The target is a family M24 metallopeptidase from Bacillota.

Target sequence: MKTAVEELQQVLRDHVLEQEADAALVTSPQNRLYLTGFPSSAGWVLITPEKSYFLTDFRYFEAAERQVKSCEVVLLNNLSQNFCEIAQRHGINRVLVENVGLNLADAKTYREMFGFMGVKTVEDNTLDRLLRGLRAIKTPQELQKIRDSQAITDAAFSHILTMLRPGLTEREVALEIEFFMRRSGAQGVAFDLIVVSGANGSLCHGVPSEKKIEKGDLVTMDIGALLDGYHSDMTRTVGMGHLSQEQERVYHTVLSAQMAAIEKAAPGVVCSEVDRAARDIIDQDYPGTFGHSTGHGVGVEIHEWPNFAPNCKEVLRPGMVVTAEPGIYLPGKFGVRIEDMIAITEDGCENLTASDKSLLIL

Starting minibinder: GKEEMIEELSDIFQQLMAILKKGTSEDDERFEELLEEAKEVFEEFQKKLPDDNYKDLFNFNYNYFKEKHEEQKRARQ

Modelled complex:
Amino acid sequence: MKTAVEELQQVLRDHVLEQEADAALVTSPQNRLYLTGFPSSAGWVLITPEKSYFLTDFRYFEAAERQVKSCEVVLLNNLSQNFCEIAQRHGINRVLVENVGLNLADAKTYREMFGFMGVKTVEDNTLDRLLRGLRAIKTPQELQKIRDSQAITDAAFSHILTMLRPGLTEREVALEIEFFMRRSGAQGVAFDLIVVSGANGSLCHGVPSEKKIEKGDLVTMDIGALLDGYHSDMTRTVGMGHLSQEQERVYHTVLSAQMAAIEKAAPGVVCSEVDRAARDIIDQDYPGTFGHSTGHGVGVEIHEWPNFAPNCKEVLRPGMVVTAEPGIYLPGKFGVRIEDMIAITEDGCENLTASDKSLLIL
Amino acid sequence: GKEEMIEELSDIFQQLMAILKKGTSEDDERFEELLEEAKEVFEEFQKKLPDDNYKDLFNFNYNYFKEKHEEQKRARQ
Repeated sequence: MKTAVEELQQVLRDHVLEQEADAALVTSPQNRLYLTGFPSSAGWVLITPEKSYFLTDFRYFEAAERQVKSCEVVLLNNLSQNFCEIAQRHGINRVLVENVGLNLADAKTYREMFGFMGVKTVEDNTLDRLLRGLRAIKTPQELQKIRDSQAITDAAFSHILTMLRPGLTEREVALEIEFFMRRSGAQGVAFDLIVVSGANGSLCHGVPSEKKIEKGDLVTMDIGALLDGYHSDMTRTVGMGHLSQEQERVYHTVLSAQMAAIEKAAPGVVCSEVDRAARDIIDQDYPGTFGHSTGHGVGVEIHEWPNFAPNCKEVLRPGMVVTAEPGIYLPGKFGVRIEDMIAITEDGCENLTASDKSLLIL
Repeated sequence: GKEEMIEELSDIFQQLMAILKKGTSEDDERFEELLEEAKEVFEEFQKKLPDDNYKDLFNFNYNYFKEKHEEQKRARQ
């Protein structure tokens, strides 16, 4: 199996890009981690058709040299000098850059630096699209990291079910979940946790507040661990004490939509068709209440390609990991979201989330 | 201005890179002419708008290409 670095090297060797390029410069933390397997706060990956380099400073050099197998690790001396030596060695004329993530100051710095050595920066989304496509298809090792991250998140959900009661604030619940995940070995949270209850549940990206959870509330918890650089993402909605018929009906509608998305997801299926499967169920009885995509990719970033979205024409392939997370949000009343991560397999998908989805009334 | 100077130097250094990659003696005189042209372009800019960072970038790259060409010429003997 080729590594991601080897895949990029092959693309450069094959001369198949619309824009001619003979190197790629990767600087973003998530793509450096993806390409090297080594987390760092600074560094540069320079990929050429024959050989690739991870330039890092004294703080990281010894550890990187020991751990990084995908690239030659180079001790940063002077960045311009290091780049010039590599560019001349490999005959580099045009270098791809991460156009989406690079700020204007850094883009100017690289353009000028490379310009003084006769190298043109290719300032379009070519590298971004290549990396996005490579990251979308997880290796068995990446899948295992995502499973391990999700296992912590599942355990955190099981833990909070033993403690959740009327009188706790949304913030207290969020803190307990995060503490549990970190004690379980997570680096931290995959994203700012969402704990919303009662009327706050209509806020799909609500921030945990000082509101106390009350009997009669639906409580939505959107949570995820960050482990070994890989993210997990899960949402569960539970009831407190008792629920109205309307709350139960909405819950089961969301669950039906979510299960329909999972059942639809398979290799060869267009992402918009997965979104449509969930959205059609919700729109039948609750039109106008589901205003976000059914799902997104997960990996070294919490939001990656592809998306289960109304206009997404991407075709599912084995190794993709995507969330399925439809919701119904009734302004000023309540909301429900139910979310799993799924991995696309050769003949369908595997649900990576183990937590119970039946309506729990605590 | 400085964008114009960088573009002129980039074109010159790109030609220098191409000559080094080819590696034949037929371009040795052209290489030396391009090095001198690069020096002239940079020195003219330096008079108008001195900049220590650009000076360091220019000097390093100028000397790097010059030295690589001398090494290449020695290897052909």

All structures and effects on binding described here are computer predictions that no experiment has checked.

Round 1 makes the binder replacement Y54F, and the design ranks lower. In the starting design, this loop tyrosine hydrogen bonds to the target's E112 and rests against both E112 and F116. Phenylalanine keeps the ring but lacks the hydroxyl, and no reliable bound arrangement emerges. Losing a polar partner for the glutamate may be the cause, though there are no trustworthy new contacts to check. The starting design remains the template.

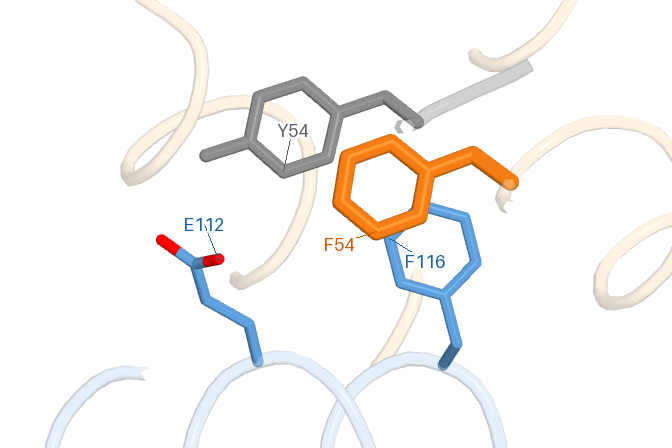
Y54F beside the target's E112 and F116, with the old side chain in gray, the new one in orange and target residues in blue. The close-ups each come from a single predicted structure, whose polar contacts are dashed; the description keeps to bonds found in a majority of the models.

Round 2 tries M17K in the binder's first helix, and it ranks higher. The methionine simply leans on the target's Q88. Lysine keeps that contact, reaches G118, and hydrogen bonds to N93 and to the backbone of I92, M117 and G118, all on the target. It appears well suited to the spot: its carbon chain can pack much as methionine does, while its amino group can donate hydrogen bonds to exposed backbone oxygens. Elsewhere, the binder's K2 gains a salt bridge with the target's E112. M17K joins the template.

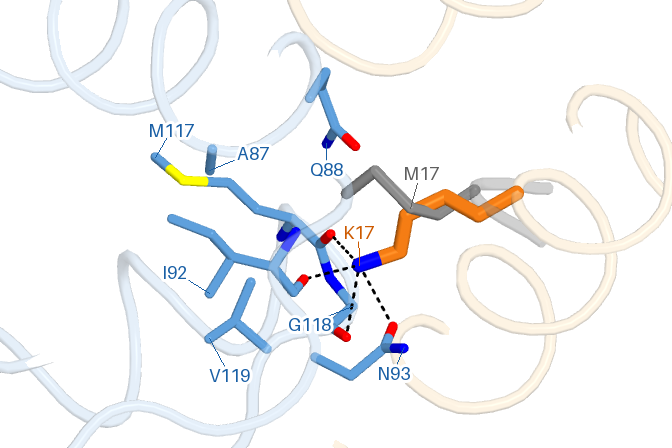
M17K among the target's Q88, I92, N93, M117 and G118.

Round 3 combines V41L, D52E and H69F, and the design moves up the ranking. These binder positions lie in the second helix, a loop and the third helix, respectively, and none touches the target consistently before or after. The changes show up elsewhere: the binder's Q14 gains a hydrogen bond to the backbone of the target's N93, and its N61 gains one to the target's Q88. The replacements may subtly adjust how the helices sit, but none can be credited individually. All three are carried forward.

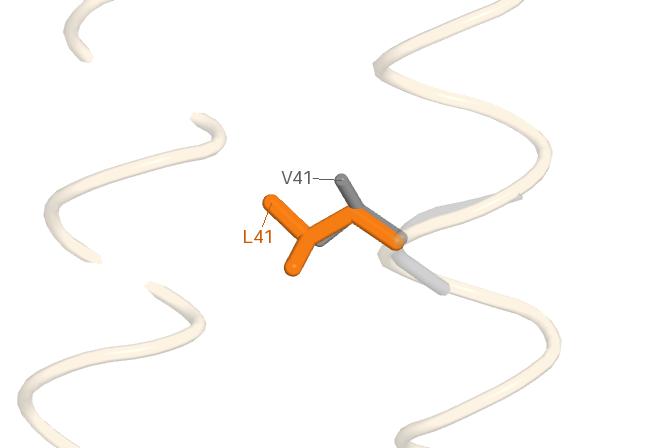
V41L, with no target residue near enough to be drawn.

In round 4, I6T ranks far lower. The isoleucine, in the binder's first helix, spreads across the target's E112, G115 and F116, whereas threonine reaches only G115. The salt bridge from the binder's K2 also disappears. A smaller, more polar side chain probably leaves the greasy ring of F116 less well covered. The template keeps isoleucine.

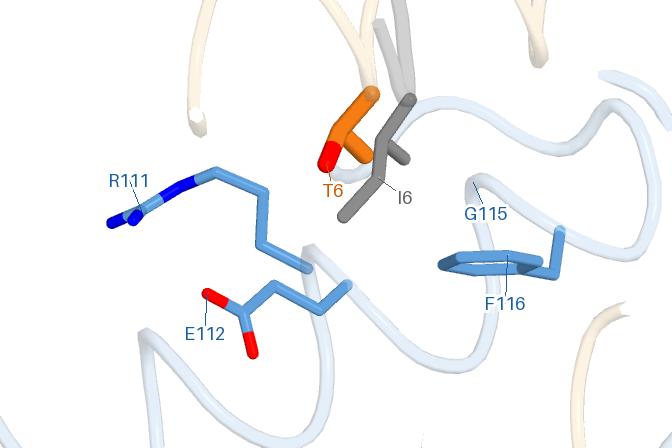
I6T next to the target's E112, G115 and F116.

Round 5 tests Y64L in the binder's third helix, and the ranking is about level. The template's tyrosine lies against the target's Q88. Leucine touches C84 and E85 as well, and its backbone hydrogen bonds to Q88. Meanwhile, the binder's N61 loses its own hydrogen bond to Q88 and its contact with the target's M117. Gains and losses may roughly cancel, and the tyrosine stays.

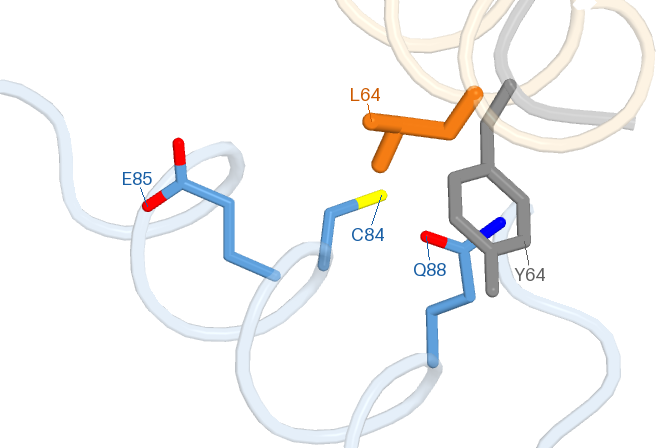
Y64L alongside the target's C84, E85 and Q88.

Round 6 brings L9Y, which ranks much lower. Both side chains at this first-helix position touch the target's F116, but with tyrosine present, the binder's F13 and F58 lose their hold on that ring. Although the binder's F45 moves into contact, the bulkier tyrosine seems to crowd a cluster that fits well around leucine. The replacement is dropped.

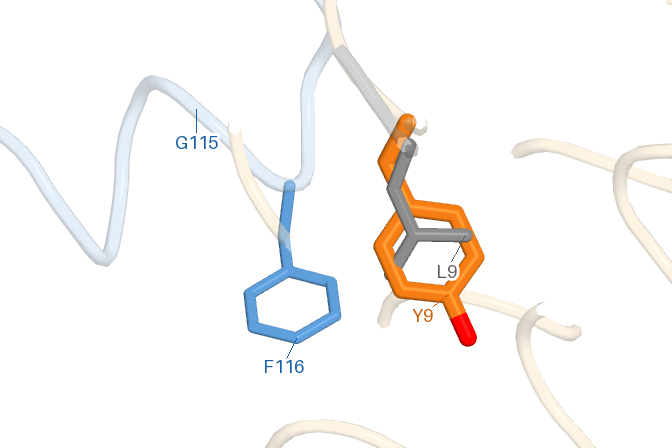
L9Y near the target's G115 and F116.

With N61V, round 7 ranks below the template. The asparagine, in the binder's third helix, hydrogen bonds to the target's Q88 and the backbone of F116, and also touches M117. Valine sits against F116 and M117, but its side chain cannot form hydrogen bonds. Nonpolar contact apparently does not make up for leaving those polar groups without their partner. N61 is retained.

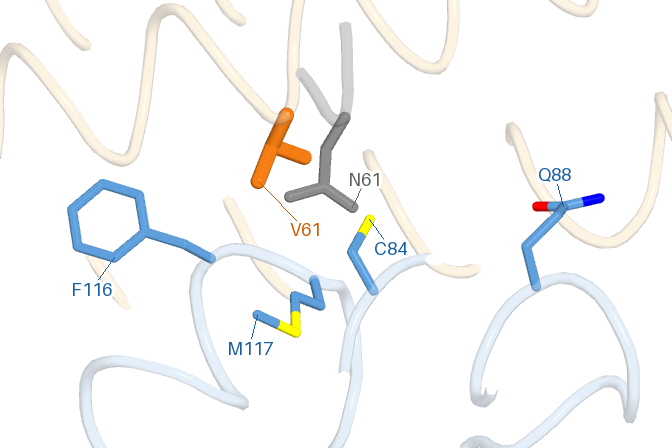
N61V with the target's C84, Q88, F116 and M117.

Round 8 makes S10Y, K17Y and Y54N together, and the result ranks far lower. In the template, the binder's small S10 sits against the target's G115, K17 bonds to the loops around I92 and G118, and Y54 engages E112 and F116. The new design has no dependable placement on the target. Crowding at position 10, loss of the lysine's amino group and loss of the ring at 54 are all plausible causes that this round cannot separate. None of the three is kept.

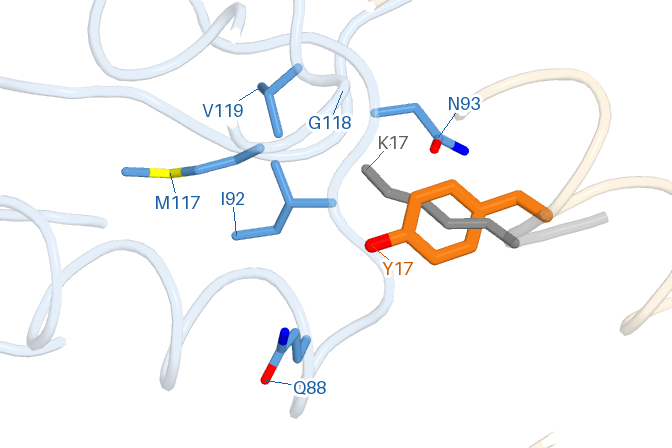
K17Y facing the target's Q88, I92, N93, M117 and G118.

Round 9 returns to position 6 with I6M, and it ranks lower. Methionine touches the same target residues as isoleucine: E112, G115 and F116. Farther along, the binder's D11 loses a salt bridge to the target's K120, and its Q14 loses the hydrogen bond to the backbone of N93. The local contacts do not explain the drop, though together with I6T it suggests that both isoleucine's branched shape and its nonpolar bulk matter. The template is unchanged.

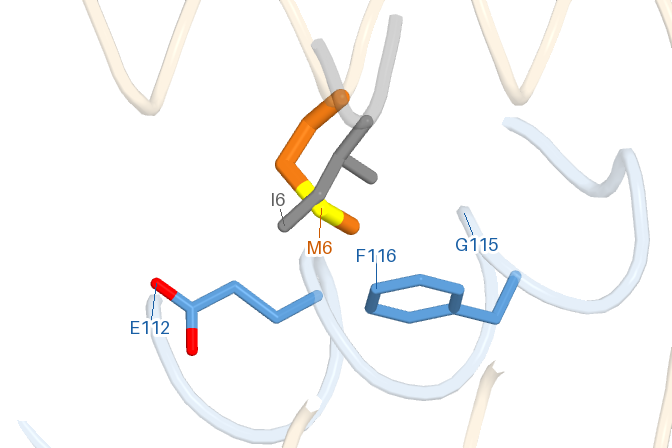
I6M against the target's E112, G115 and F116.

In round 10, N61Y falls far below the template, and the binder no longer settles convincingly on the target. The asparagine fits among the target's Q88, F116 and M117, where a tyrosine ring may be too large to fit or to reproduce its hydrogen bonds. Taken with the valine result, this points to a need for a compact, polar side chain, and asparagine stays.

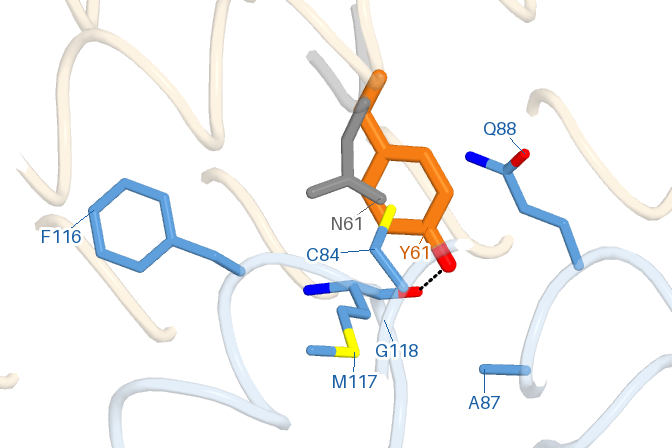
N61Y surrounded by the target's C84, Q88, F116, M117 and G118.

Round 11 tries F58I in the binder's third helix, and it ranks much lower. Isoleucine still touches the target's F116, as phenylalanine does. Its neighbors shift, however: the binder's F42 loses contact with F116 while F45 gains it, and N61 pulls away from the target's M117. The broad, flat ring probably shapes the pocket around F116 in a way that isoleucine cannot. F58 remains.

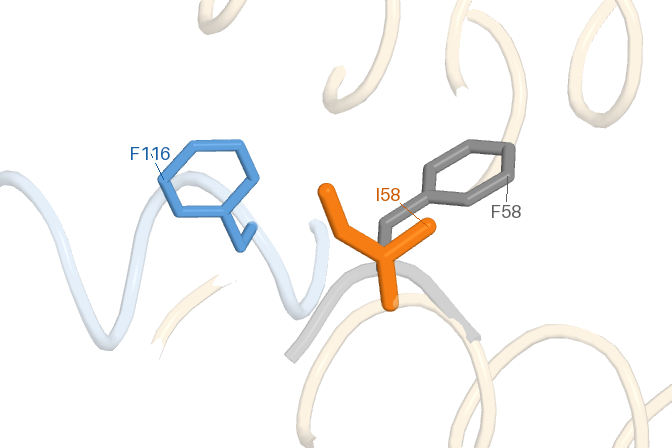
F58I beside the target's F116.

Round 12 tests Y54W, which ranks about the same as the template. Tryptophan gives up the tyrosine's hydrogen bond to the target's E112 but lies against both E112 and F116. That bond is therefore not indispensable, despite the result with phenylalanine on the starting design. Perhaps the larger ring makes up the difference by covering more surface. With no clear gain, the template keeps tyrosine.

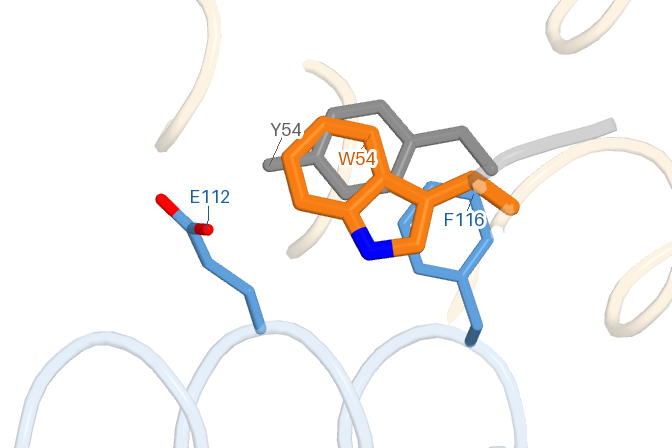
Y54W next to the target's E112 and F116.

Round 13 combines F42I, Y54P and F60P, and the design ranks far lower. In the template, the binder's F42 and Y54 both touch the target's F116, while its F60 lies along the target's Q81, C84 and E85. With all three rings replaced, no credible complex emerges. Proline at 60 could also disrupt the third helix, since it lacks the backbone NH that helical hydrogen bonding requires. The blame cannot be assigned to any one replacement, and all are discarded.

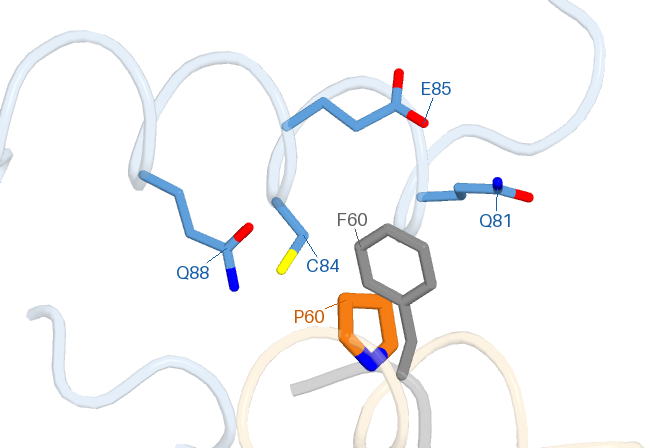
F60P opposite the target's Q81, C84, E85 and Q88.

Round 14 makes L49F in a binder loop, and it ranks higher. Neither side chain has a lasting contact with the target. Elsewhere, the binder's F45 comes to rest on the target's F116 and its Q14 on N93, though its E52 now sits near the like-charged E112. The new ring may help indirectly, by changing the binder's internal packing near F45. L49F enters the template.

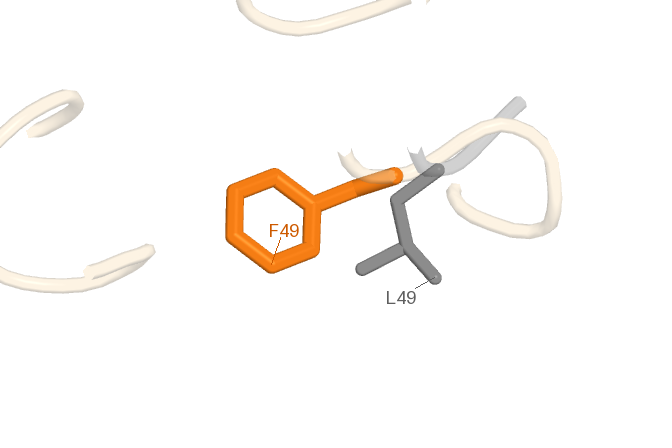
L49F, with no target residue close enough to appear.

The design from round 14 is the best overall. It carries M17K, V41L, L49F, D52E and H69F, ranks far above the start, and has a confidently predicted interface.

Final minibinder: GKEEMIEELSDIFQQLKAILKKGTSEDDERFEELLEEAKELFEEFQKKFPDENYKDLFNFNYNYFKEKFEEQKRARQ

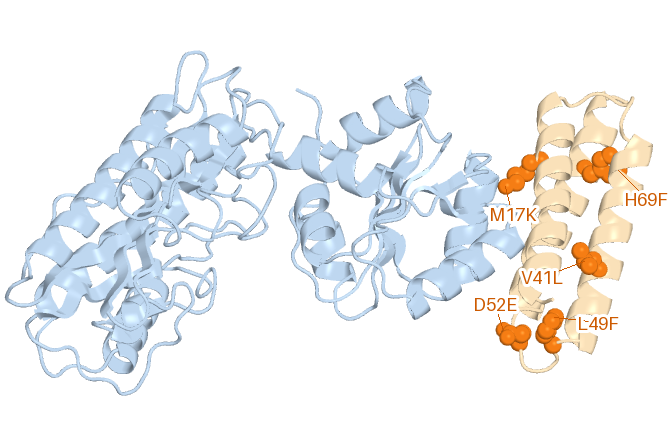
The final complex, with the target in pale blue, the binder in pale orange and side chains that differ from the start as orange spheres.

For this target, the predictions favor a closely fitted nonpolar pocket around its F116, built from the binder's I6, L9, F13, F42, F45, Y54, L57 and F58. Shape appears to count as much as greasiness, with isoleucine preferred at 6, leucine at 9 and phenylalanine at 58. Position 54 accepts tyrosine or tryptophan beside the target's E112 and F116. Along the target helix bearing C84 and Q88, the binder's F60 and Y64 supply further packing, and leucine does about as well at 64.

Next to that pocket, the predictions favor hydrogen bond donors: lysine at binder position 17 for the target's loops around I92, N93 and G118, supported by the binder's Q14, and a compact asparagine at 61 for the target's Q88 and F116 backbone. Binder positions away from the interface are also worth varying. The predictions argue against shrinking 6 or 58, enlarging 9, swapping the tyrosine at 54 for phenylalanine, or putting a nonpolar or bulky side chain at 61.